# Nanobody variants against the dioxygenase LigA

The target is the aromatic ring-opening dioxygenase LigA.

Target sequence: MTVRAGEPFDLARSAAEVAALLTAPLPAAGPAVAEGDPDSGEWRATTGEGFRAVPLWESDDDGDDDPDEAEEAAEARLDALVAELDTRWGPHHRVAVHVALLLKEEGTPVPALFDALLAEDCYGDLSVWGPLPGPGDRWVGVSVGRSDGDAPLVMAAVVSDRPILAPPPPAWL

Starting nanobody, numbered sequentially along the chain: QLQLVESGGGLVQAGGSMRLSCAASRNVRYFVLGWHRQAPGKQRELVAKILEEYTNYADSVKGRFTISRDNTKNTVYLQMNSLKVEDTAVYYCAAWDVPTRGDYWGQGTQVTVSS

Backbone model:
């Protein structure tokens, strides 16, 4: 659960939140730290060396929803956000975050930014723009989780002060 | 639920070519997709698998078979060239969902290579 629980999807707000990341302060060093809401403990942000990840939206956790329909609706909302950001920043490129999950399983270290997304079940393709102007060059991305119907889907945004690169192939391939 | 439907199997002469297709009922972008085969009296064996652009092949088919995918059609293909009698089998499409570990199989399509 994230601090976005119970909020409807809002395209304009989501786009504004992603744009605000371009100027957010990013630590120059230190471990990744997941921040919870002081009262509920719900995920508010993860911040680490040169990156920050935040929730944009969370699906309802009604037990009656078809998991395939919920995933499809979440992907359509992500597509709408991506289309809006494409008009602002030009075409994005995609990074296959789910490959990083396989690397972790085989014990290969992954960048902490990917760990942050994986911790929130944001396995979907990360749509990435950059370099964009900020305090130095910035890369931003958006992704949404996948559902088996047991937990809400989370849409997340990330900012990095370095390029967001595709993971290498897992050894078992 | 994910359904996988194979097509393209049949009879072909040795040295010939054939393309198998497997259509998925929903988005398979985050899946490892692959082809397995089972010859009479043998265990099912991996033929080829694909994740993103990364591919892997059984030694017995390297250089002859090519796996590919079209994410806009949720379809995976197996192009089989220089077919041998030993390639005769039922070919199964398989999909493995990376995030959820879900494992899905098609019903199979017969490929028969005649000498």
């Amino acid at each position: 659960m994230t601090v976005r629980a119970g909020e409807p999807f809002d395209l304009a707000r989501s786009a504004a939140e992603v744009a605000a990341l371009l100027t957010a302060p990013l630590p120059a060093a230190g471990p990744a730290v997941a921040e919870g809401d002081p009262d509920s403990g719900e995920w508010r942000a993860t911040t680490g060396e040169g990156f920050r990840a935040v929730p944009l939206w969370e699906s309802d956790d009604d037990g009656d929803d078809d998991p395939d329909e919920a995933e499809e609706a979440a992907e359509a909302r992500l597509d709408a956000l991506v289309a809006e950001l494409d008009t602002r920043w030009g075409p994005h490129h995609r990074v296959a975050v789910h490959v990083a999950l396989l690397l972790k399983e085989e014990g290969t270290p992954v960048p902490a930014l990917f760990d942050a997304l994986l911790a929130e079940d944001c396995y979907g393709d990360l749509s990435v723009w950059g370099p964009l102007p900020g305090p130095g060059d910035r890369w931003v991305g958006v992704s949404v989780g996948r559902s088996d119907g047991d937990a809400p889907l989370v849409m997340a945004a990330v900012v990095s002060d370095r390029p967001i690169l595709a993971p290498p192939p897992p050894a078992w391939l | 639920q994910l359904q996988l439907v194979e097509s393209g199997g049949g009879l072909v002469q040795a040295g010939g070519s054939m393309r198998l297709s497997c259509a998925a009922s929903r988005n398979v972008r985050y899946f490892v997709l692959g082809w397995h085969r089972q010859a009479p009296g043998k265990q099912r064996e991996l033929v080829a698998k694909i994740l993103e652009e990364y591919t892997n092949y059984a030694d017995s088919v390297k250089g002859r078979f090519t796996i590919s995918r079209d994410n806009t059609k949720n379809t995976v293909y197996l192009q089989m060239n220089s077919l041998k009698v030993e390639d005769t089998a039922v070919y199964y499409c398989a999909a493995w969902d990376v995030p959820t570990r879900g494992d899905y199989w098609g019903q199979g399509t017969q490929v028969t290579v005649s000498s």

All structures and outcomes here come from computation, not from experiment.

## The CDR2 and CDR3 contact patches

The binder's Tyr54, in CDR2, lies against the target's Pro169 and Leu173 and hydrogen-bonds to the backbone of Pro167. Does Y54W compromise recognition of the target?

No, predicted recognition improves greatly, and this variant becomes the parent, the design on which edits are built. Trp54 gives up the hydrogen bond but adds the target's Val99, Pro168 and Pro170 to its contacts. The larger ring probably covers this nonpolar, proline-rich patch more fully.

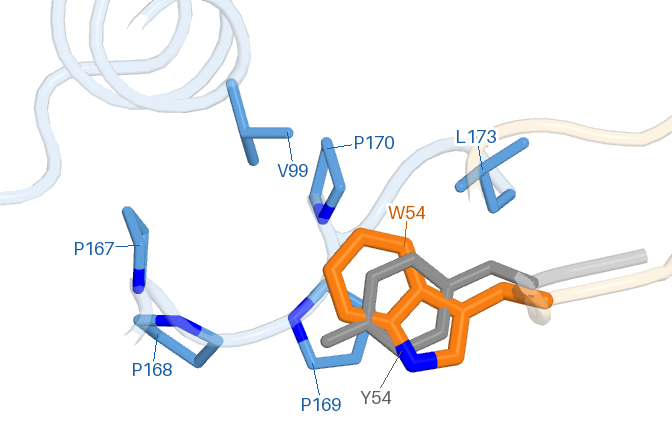
Y54W, with the old side chain in gray, the new one in orange, and target residues including Val99, Pro168, Pro169 and Leu173 in blue. Only one of the repeated predictions is pictured each time, with dashes for its possible hydrogen bonds; the description keeps to bonds found in a majority of the models.

In CDR3, the binder's Pro99 rests on the target's Tyr123. How would you describe the impact of P99I on binding?

Positive, according to the prediction, so the edit is carried forward. Ile99 keeps Tyr123 and also reaches the target's Ser147. That extra packing may outweigh losses elsewhere, including the salt bridge from binder Arg29 to target Asp125.

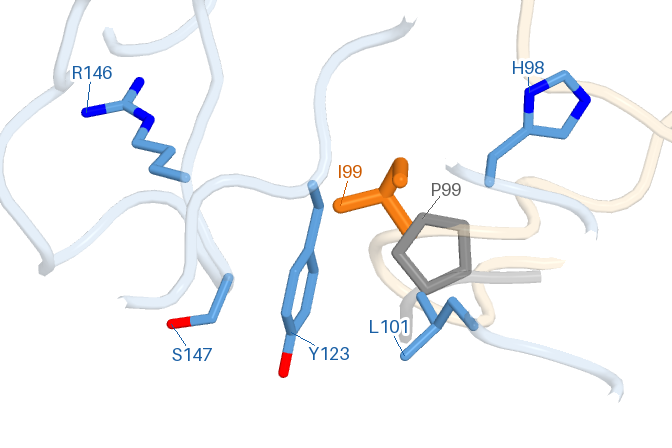
P99I beside the target's Tyr123, Arg146 and Ser147.

The parent's Trp54 covers the target's Val99, Pro168, Pro169 and Leu173. What do you predict W54I does to target engagement?

Much weaker engagement is expected, and Trp54 stays. Isoleucine holds on to Pro169 and Leu173 but loses Val99 and Pro168, which suggests that this patch needs a broad side chain as well as a nonpolar one.

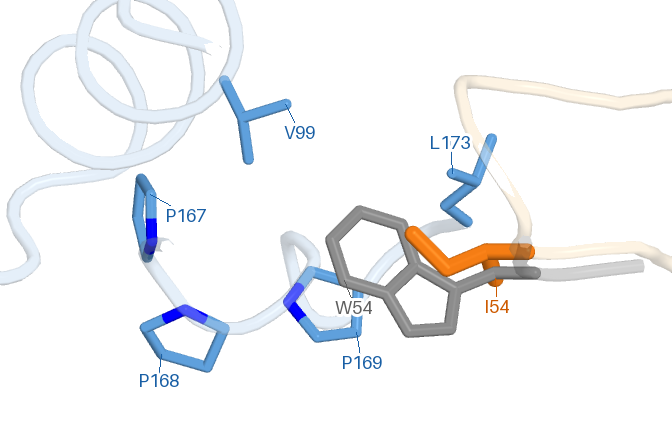
W54I beside the target's Val99, Pro168, Pro169 and Leu173.

## The surface around the target's His98

The binder's Glu52, in CDR2, sits against the target's Ala96 and His98, hydrogen-bonds to His98 and forms a salt bridge with Arg94. It also lies near the target's like-charged Asp125. Does E52N compromise recognition?

Yes, modelled recognition is severely compromised, and the parent is kept. Asn52 only grazes the target's Ala96, His98 and Val99. Losing the hydrogen bond and salt bridge apparently costs the shorter, neutral side chain more than it gains by escaping repulsion.

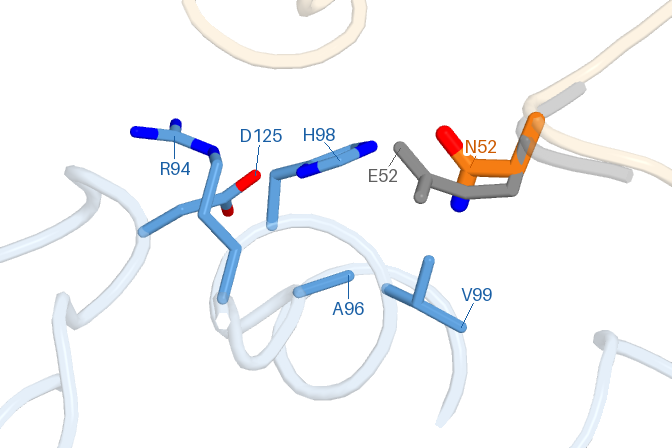
E52N among the target's Arg94, Ala96, His98 and Asp125.

In CDR1, the binder's Tyr30 contacts the target's His98, Gly124 and Asp125, with a hydrogen bond to the Asp125 backbone. What impact would Y30K have on binding?

A negative one is predicted, so the edit is dropped. Lys30 retains only His98, and the binder's Asn56 loses its hold on the target's Leu173. A long, flexible, charged side chain may fit poorly where the ring sat.

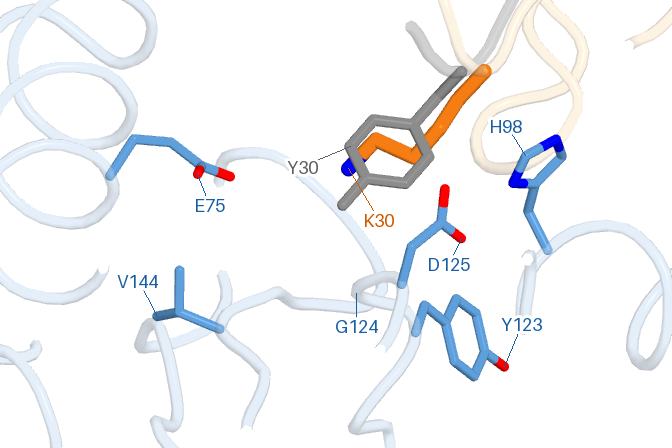
Y30K near the target's His98, Gly124 and Asp125.

Y30T puts a small polar side chain in place of the same ring, which spans the target's His98, Gly124 and Asp125. What consequence do you predict for engagement?

Probably no change in computed engagement, and the parent keeps Tyr30. Like lysine, threonine touches only His98, so the lost Gly124 and Asp125 contacts cannot alone explain the lysine result. A small residue may simply be easier to accommodate.

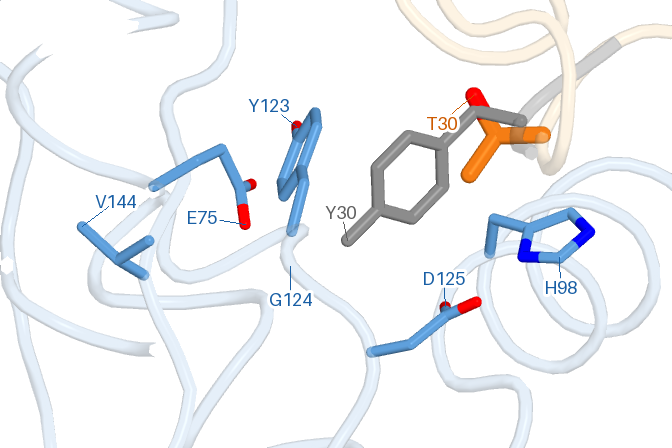
Y30T near the target's His98, Gly124 and Asp125.

E52Y places an aromatic ring where the binder's glutamate bonds to the target's Arg94 and His98. Does it compromise recognition?

Yes, predicted recognition falls sharply, and Glu52 stays. Tyr52 leans only on the target's Ala96, with neither the salt bridge nor the hydrogen bond. Bulk seems a poor substitute for these polar interactions.

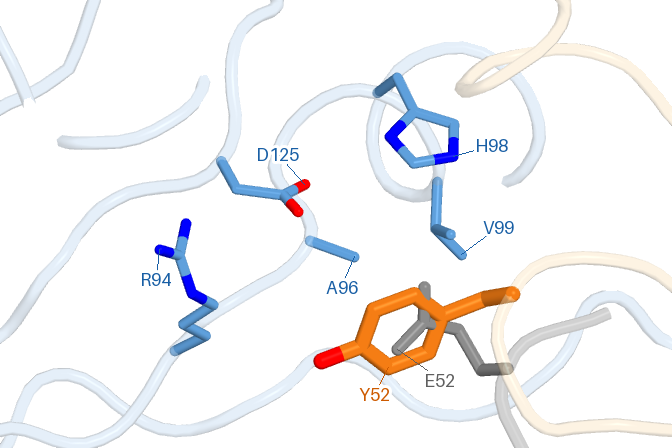
E52Y among the target's Arg94, Ala96 and His98.

The binder's Leu51, in CDR2, nestles against the target's Pro170 and Leu173. How would you describe the impact of L51P on binding?

Strongly negative in the model, so the parent stands. Pro51 trades both contacts for one with the target's Trp172. Proline has less reach than leucine, and its constrained backbone may also disturb the neighbouring CDR2 residues.

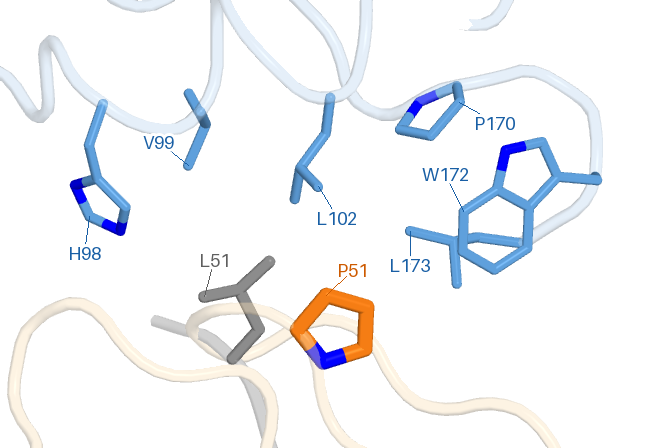
L51P beside the target's Pro170, Trp172 and Leu173.

Y30W enlarges the binder ring that lies on the target's His98, Gly124 and Asp125. What should happen to engagement?

Weaker engagement is predicted, and the edit is set aside. Despite its size, Trp30 contacts only His98 and makes no hydrogen bond to Asp125. The indole may be too bulky to settle where tyrosine does.

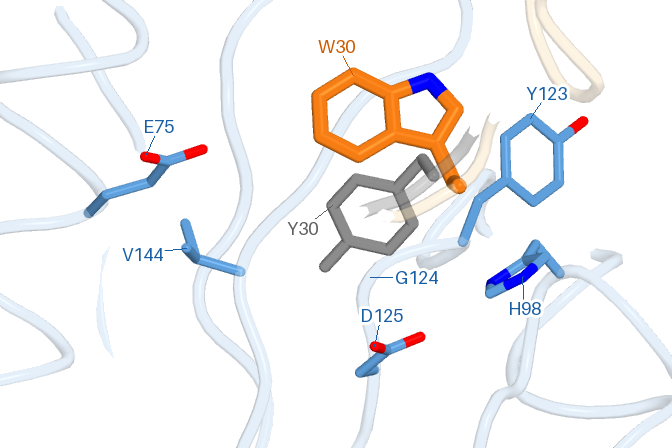
Y30W near the target's His98, Gly124 and Asp125.

E52R reverses the charge of the binder residue that bonds to the target's Arg94 and His98 and sits close to Asp125. Does this compromise recognition?

Yes, computed recognition suffers badly, and the parent is unchanged. Arg52 gains a salt bridge to Asp125 and still touches the target's Ala96 and His98, but the bonds to Arg94 and His98 are gone. The new ion pair appears unable to replace what the carboxylate provides.

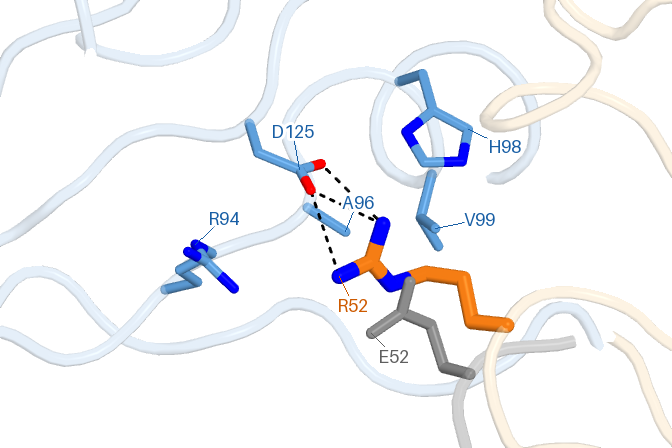
E52R among the target's Arg94, Ala96, His98 and Asp125.

L51M swaps the binder's branched leucine, which touches the target's Pro170 and Leu173, for a longer, unbranched side chain. What is the impact on binding?

Most likely negative, by the prediction, so Leu51 stays. Met51 keeps Leu173 and reaches the target's Val99 and Leu102, but leaves Pro170, while the binder's Glu52 no longer lies against His98. Leucine's shape may seat this part of CDR2 better.

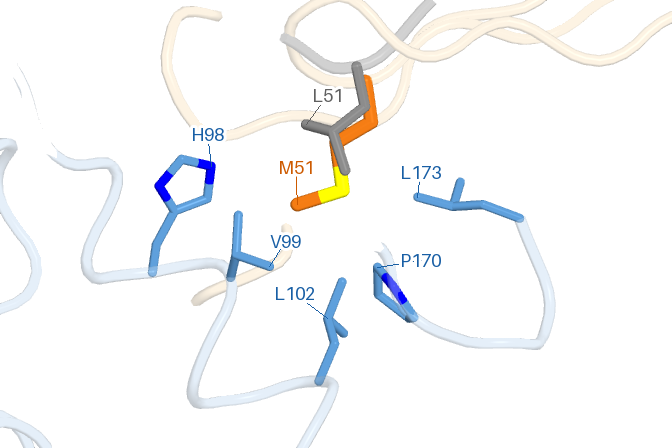
L51M beside the target's Val99, Leu102, Pro170 and Leu173.

## Polar contacts across the CDRs

The binder's Arg101, in CDR3, forms a salt bridge with Glu105 on a target helix. What consequence do you predict for engagement with R101K?

Stronger engagement is expected, and this variant becomes the parent. Lys101 makes the same salt bridge, so the contacts do not explain the gain.

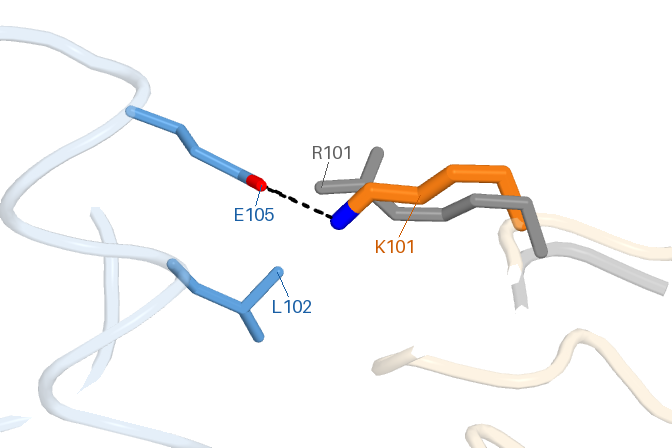
R101K beside the target's Leu102 and Glu105.

In this parent, Tyr30 still meets the target's His98 and Gly124 and hydrogen-bonds to the Asp125 backbone. Does Y30L compromise recognition?

Yes, predicted recognition is compromised, and Tyr30 is retained. Leu30 touches only His98, as do lysine, tryptophan and the tolerated threonine. Perhaps the larger replacements pay for their bulk without recovering tyrosine's contacts, though the structures do not settle this.

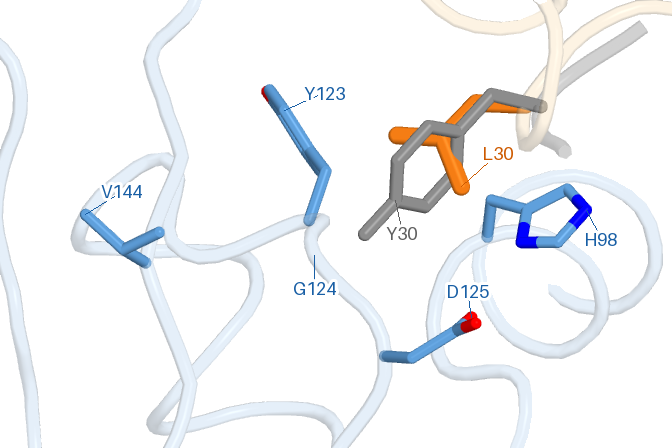
Y30L near the target's His98, Gly124 and Asp125.

The parent's Glu52 now contacts the target's Ala96 and hydrogen-bonds to His98, without a steady salt bridge to Arg94. How would you describe the impact of E52G on binding?

Very negative, as modelled, and the edit is discarded. With no side chain, Gly52 merely brushes the target's Ala96 and Asp125, and the binder's Tyr30 shifts its hydrogen bond to the backbone of target Val144. Every replacement at position 52 loses the hydrogen bond to His98, making that a plausible common cause.

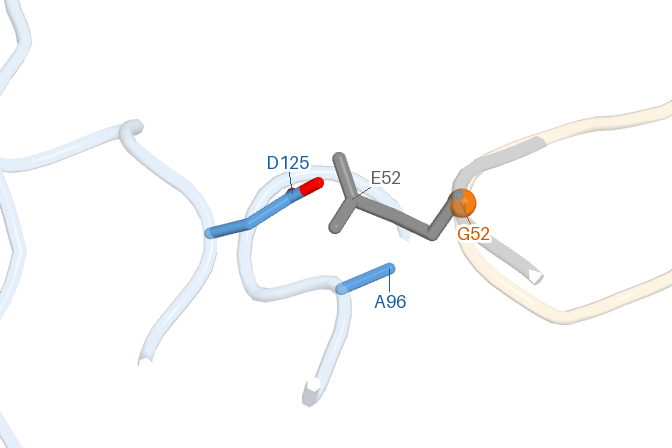
E52G near the target's Ala96 and Asp125, with the parent laid onto the variant's pose.

The parent's Asn56, in CDR2, makes only a glancing contact with the target's Leu173. What do you predict for engagement with N56Y?

Probably no change in modelled engagement, so the parent stands. Tyr56 finds no lasting contact with the target, and the asparagine seems to have had little to lose.

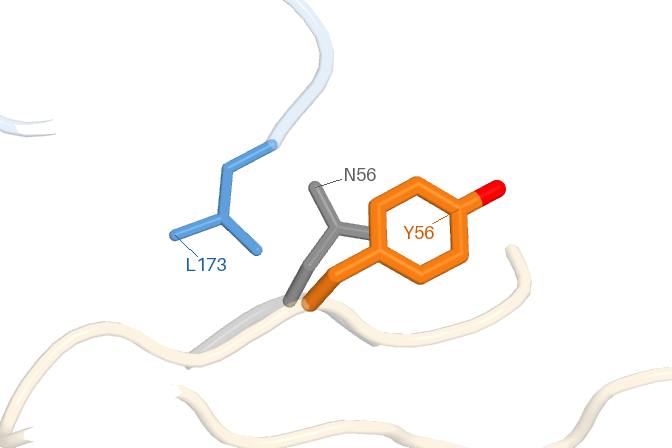
N56Y near the target's Leu173.

## The whole interface

The best design carries Y54W, P99I and R101K. It is predicted to bind far better than the starting nanobody, and its interface is modelled with confidence.

Its sequence: QLQLVESGGGLVQAGGSMRLSCAASRNVRYFVLGWHRQAPGKQRELVAKILEEWTNYADSVKGRFTISRDNTKNTVYLQMNSLKVEDTAVYYCAAWDVITKGDYWGQGTQVTVSS

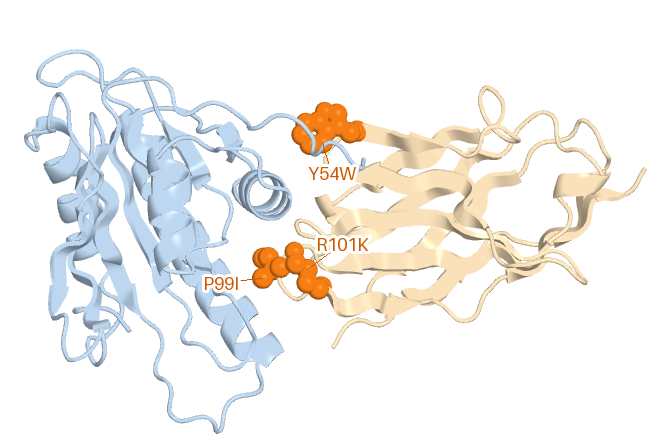
The whole final complex, with the target in pale blue, the binder in pale orange and the side chains that differ from the start as orange spheres.

The predictions favor a binder anchored through CDR2. Position 54 does best with a broad aromatic side chain, tryptophan, over the target's Val99, Pro168, Pro169 and Leu173. Position 51 favors leucine against the target's Pro170 and Leu173, and position 52 favors a glutamate that hydrogen-bonds to the target's His98.

In CDR3, they favor isoleucine at 99, against the target's Tyr123 and Ser147, and lysine at 101, paired with its Glu105. The binder's Trp96 and Val98 also contact the target's Leu102, but no variant tests them. In CDR1, tyrosine and threonine serve about equally at position 30, as do asparagine and tyrosine at the peripheral position 56 in CDR2.

The predictions argue most strongly against replacing the binder's Glu52, even with a residue that offers a new salt bridge, against shrinking Trp54 to isoleucine, and against proline at 51. Methionine at 51 and lysine, leucine or tryptophan at 30 carry smaller but clear predicted costs.